Editing an antibody Fv against ribosomal protein L19

The target is ribosomal protein L19 from Ulvophyceae: MKLSQLVKSIESDFLKKDLPAFNVGNLVNVNVLIQESNKKRLQSYQGTITSQHKAGLNSTITVRRVSKGVGVDRIFPIHSPDIQSIEVVPSKK

The starting Fv, numbered sequentially along each chain: VH: EVQLVESGGGLVQPGGSLRLSCAASGFTISGYVMHWVRQATGKGLEWVSGIYRFDFTQYPDSVKGRFTISRENAKNSLYLQMNSLRAGDTAVYYCARNLGYALYPGNGMAVWGQGTTVTVSS VL: DIQMTQSPSTLSASVGDRVTITCRASQSIEYKLAWYQQKPGKAPKLLIYKASSLHSGVPSRFSGSGSGTEFTLTISSLQPDDFATYYCKQHSGPITFGQGTKVEIK

Computed backbone of the complex, before any changes:
């Protein structure tokens, strides 16, 4: 518990310093670390942030992707060790 | 002042080993994605390793199984352990840091050291 | 792995010229491209990230464009400080760089 909380505290301090926060409405790539057999690989989930819940280490974002006309929401706990990165997709226009 | 300083390069025989170090100052290394990038004389840039959030690591096939990236947060230092060295590993090795924090990386390598030279020669 | 091919390999230009360097990916990398400048004996310097975002402190004569498989770095009016080698780099998969484009004095 203490070591995990210390790591998360350090990461929280870094979140305040450099990049702009993402917002509801942003298109994002959420890069998730997935364990397959004895390998780890990154899987990208691209969608639009529809809500944020700010709860310190339990903070989440909800990301909606429309696939084949169906909207699917996925909730990402942003401080989870499975979340490698969240990148705002730049506007093409 | 944000700075990266590489050390540990030198001359080594094929099959040998060498450990490179990169001392970081002005920022906390554990909060960032860090890389090793090499460049042979007169050639282009080649990425050889990255270390990501929670020490997830990646390597290209050319060095996988021979090179190991690590960091020691207490010393604010990044390392590259290079084993089974070949002539083709001769290069200047750069330590680099991504632009943004690891969670929101931006994914440009914004901070670079000046490099350390590794020569693998029979 | 994703191959990055730059063109031209070498470019001769004069101060004041508009210079265009192209980078082509072997598969779509979306926006996941950065541009670097390198002078002999020096470490690379970040110019552009996310295909078109100008890094802090980089002169506004530099711009990037493109998405998917084709990307362009443009220098609107070449200055003496801009004679260097330029590299593109993708991060959609395991990181790879283009082979470089050397910009020389004509």
């Amino acid at each position: 518990m203490k070591l995990s909380q210390l790591v998360k505290s350090i990461e929280s301090d870094f979140l305040k310093k450099d990049l702009p926060a993402f917002n509801v409405g942003n298109l994002v790539n959420v890069n998730v670390l997935i364990q397959e057999s004895n390998k780890k690989r990154l899987q990208s989930y691209q969608g639009t942030i529809t809500s944020q819940h700010k709860a310190g280490l339990n903070s989440t974002i909800t990301v909606r992707r429309v696939s084949k006309g169906v909207g699917v929401d996925r909730i990402f706990p942003i401080h989870s060790p499975d979340i490698q990165s969240i990148e705002v997709v730049p506007s093409k226009k | 002042e944000v700075q990266l300083v590489e050390s540990g390069g030198g001359l080594v025989q094929p099959g040998g080993s060498l450990r490179l170090s990169c001392a970081a100052s002005g920022f906390t290394i554990s909060g960032y994605v860090m890389h090793w990038v090499r460049q042979a004389t007169g050639k282009g840039l080649e990425w050889v390793s990255g270390i990501y959030r929670f020490d997830f690591t990646q390597y290209p096939d050319s060095v996988k199984g021979r090179f190991t990236i690590s960091r020691e947060n207490a010393k604010n230092s990044l390392y590259l352990q290079m084993n089974s060295l070949r002539a083709g590993d001769t290069a200047v090795y750069y330590c680099a840091r991504n632009l943004g924090y690891a969670l929101y990386p931006g994914n440009g390598m914004a901070v670079w050291g000046q490099g350390t030279t590794v020569t693998v020669s029979s | 792995d994703i191959q990055m091919t730059q063109s031209p390999s070498t470019l001769s230009a004069s101060v004041g010229d508009r210079v265009t360097i192209t980078c082509r990916a072997s598969q779509s990398i979306e926006y996941k491209l950065a541009w670097y400048q390198q002078k002999p004996g020096k470490a690379p310097k970040l110019l552009i990230y996310k295909a078109s975002s100008l890094h802090s402190g980089v002169p506004s004569r530099f711009s990037g464009s493109g998405s998917g498989t084709e990307f362009t770095l443009t220098i609107s009016s070449l200055q003496p400080d801009d004679f260097a080698t330029y590299y593109c780099k993708q991060h959609s998969g395991p990181i790879t760089f283009g082979q470089g484009t050397k910009v020389e004095i004509k």

The structures here are computed rather than measured, so read every effect on binding as a prediction.

Round one puts methionine in place of VH Tyr52, leucine in place of VH Arg53 and lysine in place of VH Tyr101, and the binder is predicted to hold on more loosely than the start, which remains our working design. Met52 gains packing on target Leu42 and Gln84, and Lys101 lies against target Asp18 instead of Lys17. But leucine cannot make arginine's hydrogen bond to the target's Ile83 backbone, and VH Asn107 loses its bond to target Glu87. Those losses may outweigh the packing.

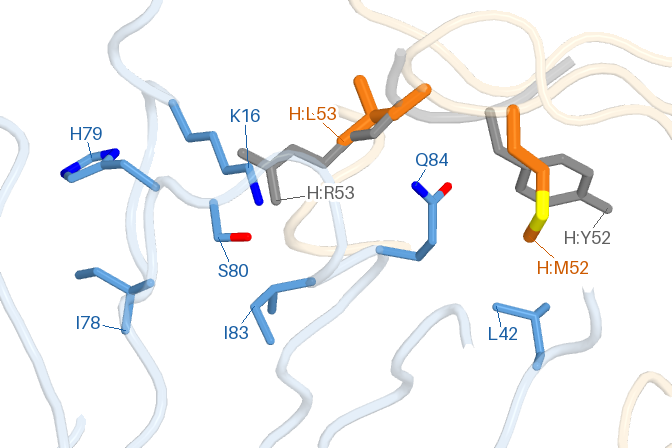
Leucine in place of VH Arg53 and methionine in place of VH Tyr52, old side chains gray and new ones orange, with target residues including Leu42, Ile83 and Gln84 in blue. The close-ups each come from a single predicted structure, whose polar contacts are dashed; the text goes by what most predictions agree on, which may be fewer bonds.

If you put valine in place of VH Gly31 and lysine in place of VH Arg53, predicted binding goes down. Valine reaches target Phe14, and lysine keeps the bond to target Ile83, but its backbone lets go of target Gln84, and VH Leu103 leaves target Ser85. Positive charge alone may not replace arginine, though the valine could also be responsible.

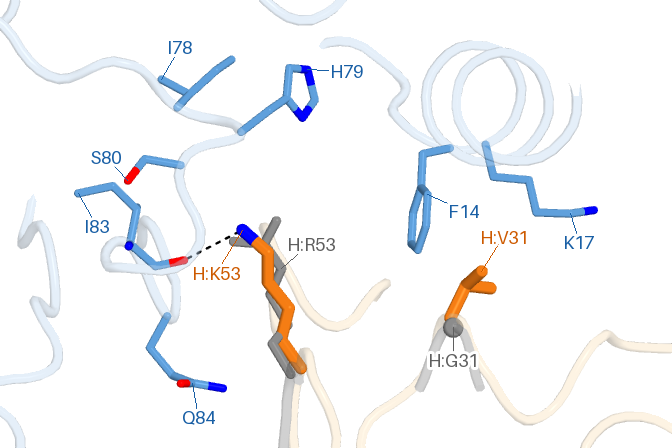
Lysine in place of VH Arg53 and valine in place of VH Gly31, with target Phe14, Ile83 and Gln84.

The variant with just leucine in place of VH Arg53 and lysine in place of VH Tyr101 models as a worse binder than the working design. Lys101 now forms a salt bridge with target Asp18, but the bond to target Ile83 goes again and the pose shifts. This pair is therefore unfavorable even without the methionine.

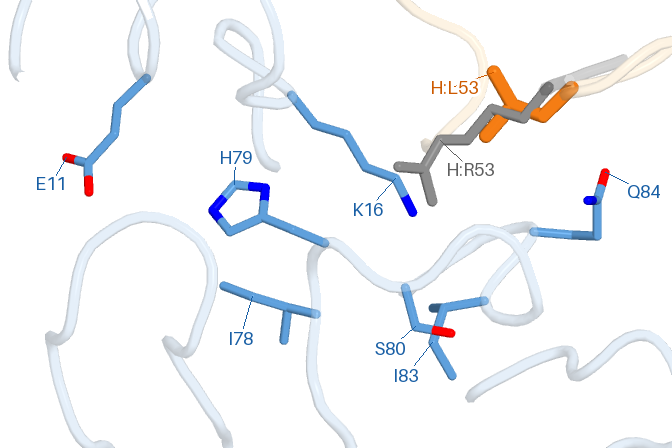
Leucine in place of VH Arg53, with target Ile78, Ile83 and Gln84.

With tryptophan in place of VH Tyr101 and isoleucine in place of VL His91, the predicted grip is looser. Tryptophan trades packing on target Lys17 for packing and a hydrogen bond at Asp18. Isoleucine has no donor to replace histidine's bond to target Glu87, which is a plausible cost.

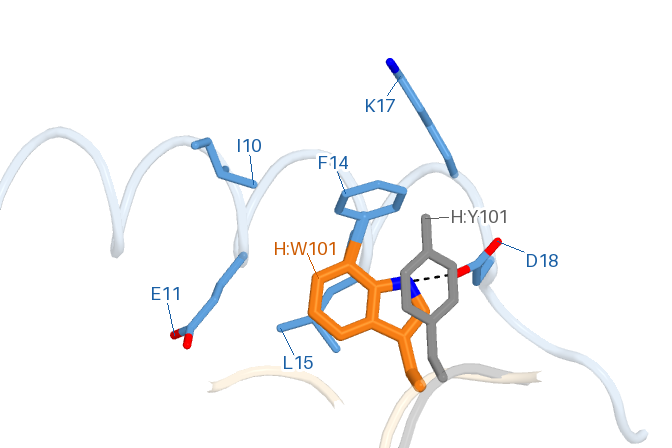
Tryptophan in place of VH Tyr101, with target Lys17 and Asp18.

Put alanine in place of VH Gly100 and valine in place of VH Leu103, and computed binding falls. Position 100 makes no lasting contact either way. Leu103 rests on target Ser85 and Ile86 and pairs backbone to backbone with Ile86, and valine keeps none of this. The pose moves, and bonds to target Gln84 and Glu87 go too. Perhaps the shorter, beta-branched side chain seats the loop poorly.

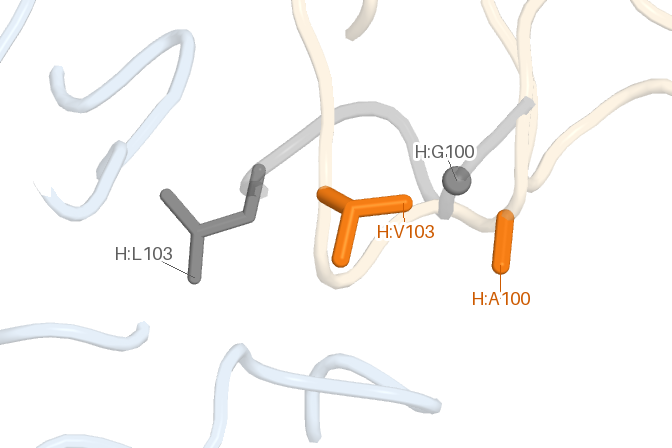
Valine in place of VH Leu103 and alanine in place of VH Gly100, with the old binder laid onto the new pose.

Round six, with leucine in place of VH Pro105, tyrosine in place of VH Asn107 and isoleucine in place of VL Lys32, looks like a far worse binder in the prediction. In the working design, the proline sits on target Ser85, the asparagine bonds to Glu87 and the lysine grazes Asn29 and Glu87. The variant cannot be placed reliably, so there are no new contacts to interpret.

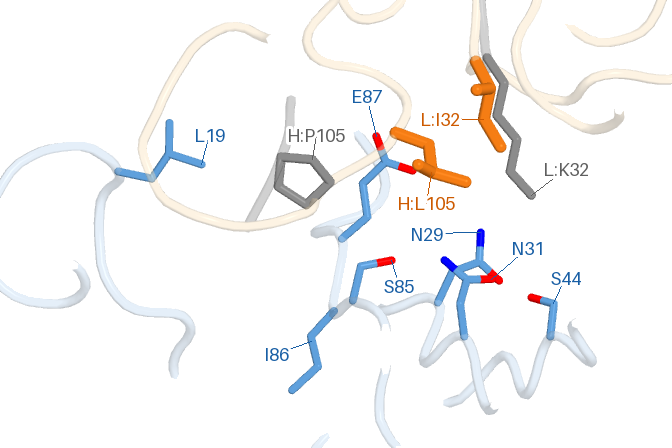
Leucine in place of VH Pro105 and isoleucine in place of VL Lys32, laid onto the earlier pose, with target Asn29, Ser85 and Glu87.

With glutamate in place of VH Ser30, tryptophan in place of VH Phe56 and serine in place of VH Tyr104, the binder is expected to hold on more tightly. Glu30 finds no steady partner. The larger ring at 56 keeps target Leu33 and Leu42 and exchanges Lys40 for Gln84. Serine gives up tyrosine's packing on target Leu19 and Phe22, while VH Leu103 trades target Ser85 for Ile78. The indole may cover its patch better, or serine may let CDR-H3 settle. All three edits enter the working design.

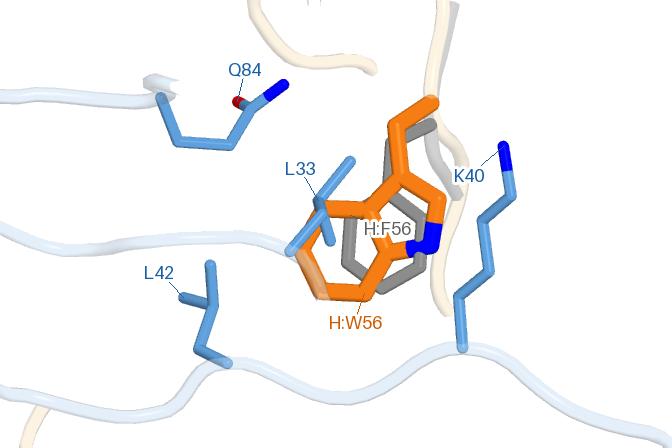
Tryptophan in place of VH Phe56, with target Leu33, Lys40, Leu42 and Gln84.

If you then put leucine in place of VH Tyr52, histidine in place of VH Leu103 and methionine in place of VH Ser104, predicted binding drops. In a shifted pose, Leu52 packs against target Gln84 and Met104 against target Asn31 and Glu87. Histidine, however, loses leucine's packing on target Ile78 and Ile86 and the backbone pairing. The new contacts apparently do not compensate.

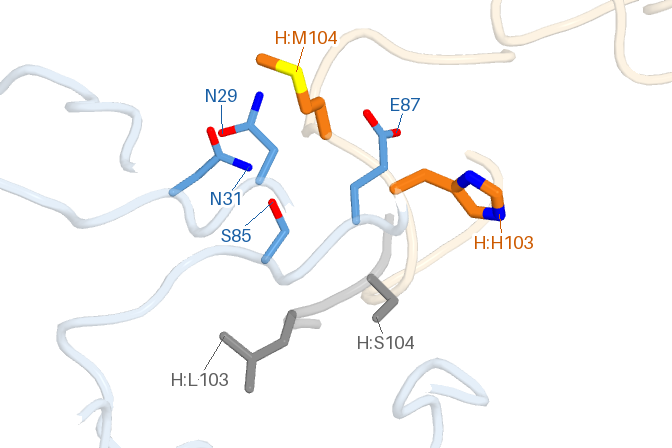
Histidine in place of VH Leu103 and methionine in place of VH Ser104, the old binder laid onto the new pose, with target Asn31, Ser85 and Glu87.

The variant with leucine in place of VL Pro94 models as neither better nor worse than the working design. Neither residue engages the target consistently, and the proline stays.

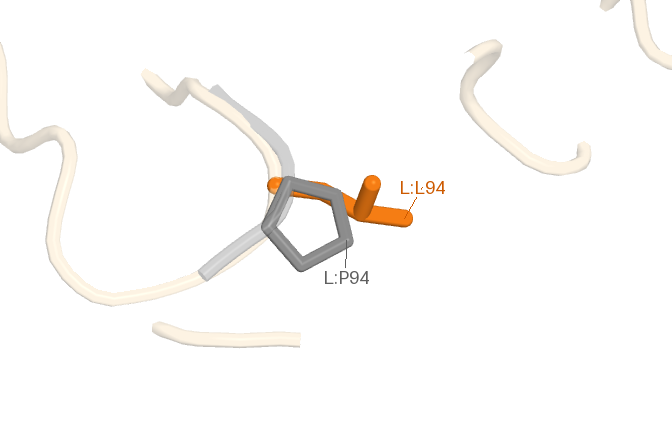
Leucine in place of VL Pro94.

With alanine in place of VH Tyr101, the predicted hold tightens. The ring's packing on target Lys17 and Asp18 disappears, and alanine only brushes Leu19. Yet VH Glu30 now lies against target Lys17, and VH Arg53 gains bonds to the target backbone at His79 and Ser80, although its bond to Gln84 and the contact of VH Leu103 with target Ile78 are lost. This lone edit probably helps by making room for its neighbors, and it is carried forward.

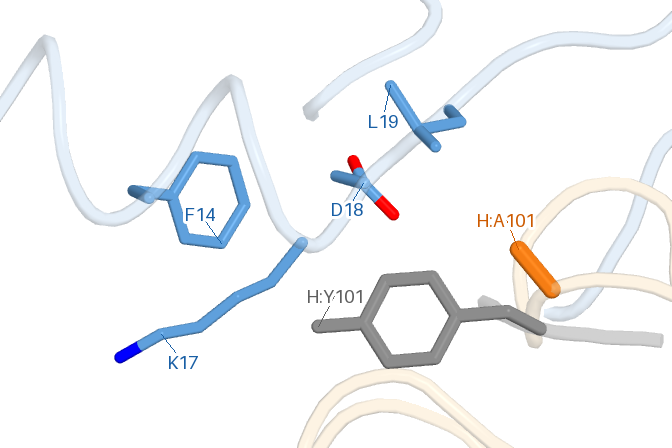
Alanine in place of VH Tyr101, with target Lys17, Asp18 and Leu19.

Put isoleucine in place of VH Asn98 and glutamate in place of VH Gly106, and computed binding goes up. Their own contacts do not explain it: position 98 has no steady partner before or after, and Glu106 loses glycine's backbone bond to target Glu87. The effect may be indirect. VH Ser104 exchanges a bond to the target's Ile86 backbone for one to Leu19 and packs against Phe22, and VL Glu30 bonds to target Gln46, while VH Arg53 releases target His79. Both edits join the working design.

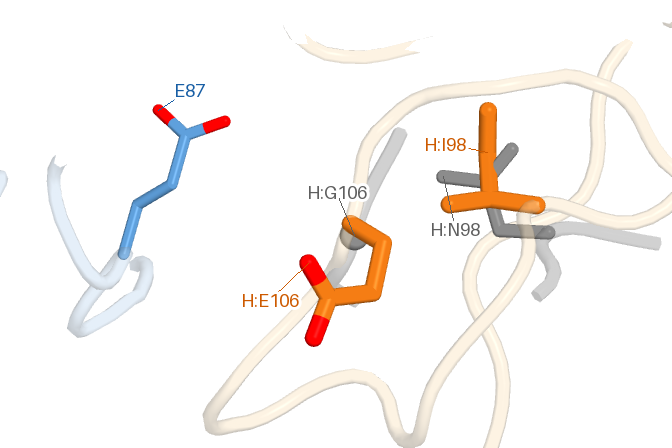
Glutamate in place of VH Gly106 and isoleucine in place of VH Asn98, with target Glu87.

Round twelve, isoleucine in place of VH Pro105, looks like a worse binder in the model. Both side chains rest on target Ser85, and VH Arg53 even regains its bond to target His79, so the contacts offer no explanation. Proline's restraint on the loop backbone may be what matters.

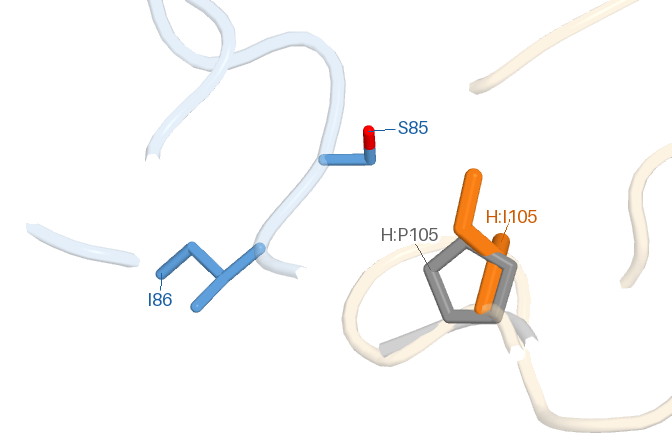
Isoleucine in place of VH Pro105, with target Ser85 and Ile86.

With asparagine in place of VH Trp56, alanine in place of VH Leu103 and arginine in place of VL His91, the binder is predicted to hold on far more loosely. Asparagine hydrogen bonds to target Gln84, arginine forms a salt bridge with Glu87, and alanine keeps the backbone pairing with Ile86. Gone are tryptophan's packing on target Leu33 and Gln84, leucine's on Asp18, Leu19, Pro20 and Ile86, and bonds elsewhere to target Ser80, Leu19 and Gln46. The polar gains seem a poor exchange for that packing.

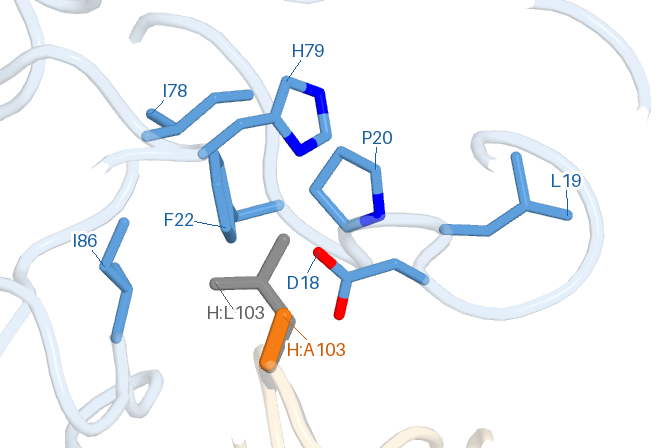
Alanine in place of VH Leu103, with target Asp18, Leu19, Pro20 and Ile86.

If you put leucine in place of VH Pro105 and asparagine in place of VL Lys32, predicted binding falls steeply. No trustworthy pose emerges to show what becomes of the contact with target Ser85. Losing proline is a reasonable suspect, but both variants with leucine here also lose VL Lys32, so the effects cannot be separated.

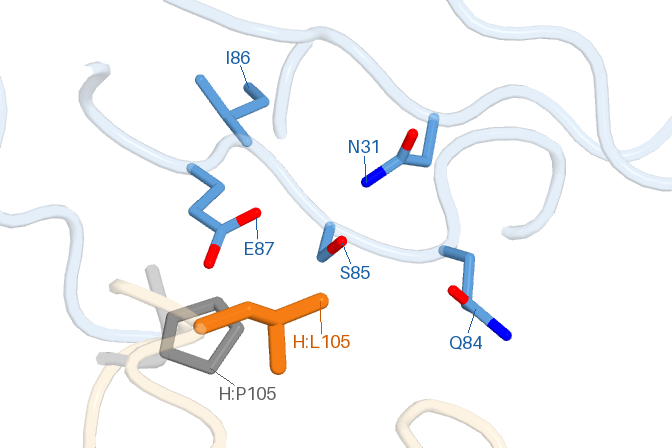
Leucine in place of VH Pro105, laid onto the earlier pose, with target Ser85, Ile86 and Glu87.

The variant with leucine in place of VH Gly31, proline in place of VH Ser104 and isoleucine in place of VL Glu30 models as a far worse binder. Its placement is too uncertain to read. Proline could not donate serine's bonds to the target backbone at Leu19 and Ala21, isoleucine could not bond to target Gln46, and leucine might crowd target Lys17. Any of these could contribute.

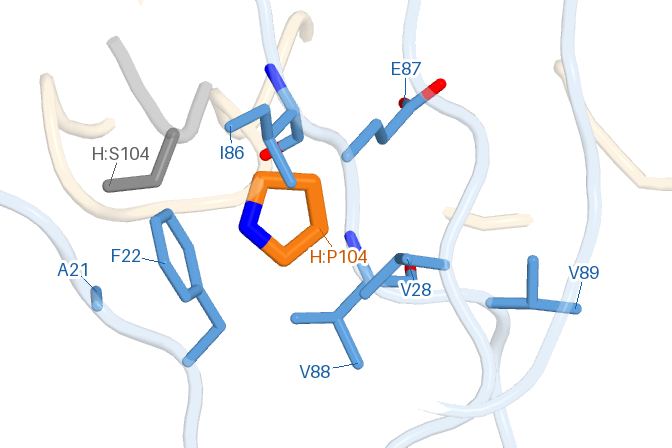
Proline in place of VH Ser104, laid onto the earlier pose, with target Ala21, Phe22 and Ile86.

The best design is thus the one from round eleven, carrying Glu30, Trp56, Ile98, Ala101, Ser104 and Glu106, all in VH. It is predicted to bind far better than the start, through a confidently modeled interface.

Its sequence: VH: EVQLVESGGGLVQPGGSLRLSCAASGFTIEGYVMHWVRQATGKGLEWVSGIYRFDWTQYPDSVKGRFTISRENAKNSLYLQMNSLRAGDTAVYYCARILGAALSPENGMAVWGQGTTVTVSS VL: DIQMTQSPSTLSASVGDRVTITCRASQSIEYKLAWYQQKPGKAPKLLIYKASSLHSGVPSRFSGSGSGTEFTLTISSLQPDDFATYYCKQHSGPITFGQGTKVEIK

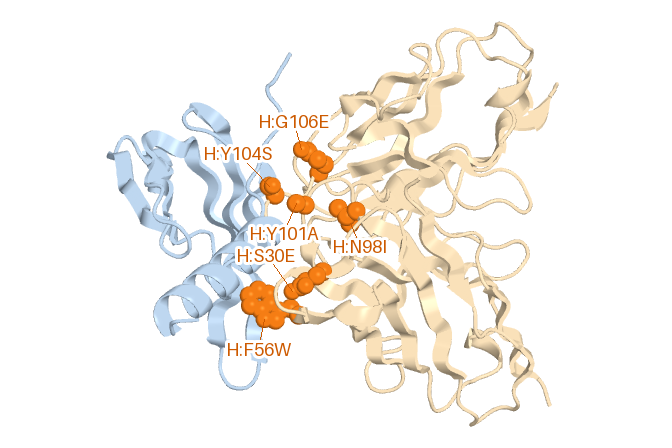
The final complex, target pale blue and binder pale orange, with side chains that differ from the start as orange spheres.

The predictions favor a binder that follows the target's strand from Gln84 to Val88 and reaches the loop from Asp18 to Phe22. CDR-H3 does both, with leucine at VH 103 for packing and backbone pairing, a small hydrogen bond donor at 104 and proline at 105. VH 53 is best left as arginine, which forms a salt bridge with target Asp18 and bonds to the backbone of Ile78, Ser80 and Ile83. Aromatics at VH 52, 54 and 56 cover target Gln84, Phe14, Pro81 and Leu33, and VH Glu30 pairs with target Lys17. Target Glu87 is served by donors at VH Asn107, VL Tyr31 and VL His91, while VL Lys50 bonds to the target's Val88 backbone and VL Glu30 to target Gln46.

The models argue against bulk at VH 101 and against replacing VH Pro105. Less directly, since those edits come in combinations, they also argue against shrinking VH Leu103 or making it polar, removing VH Arg53, and giving up broad packing for an added polar contact.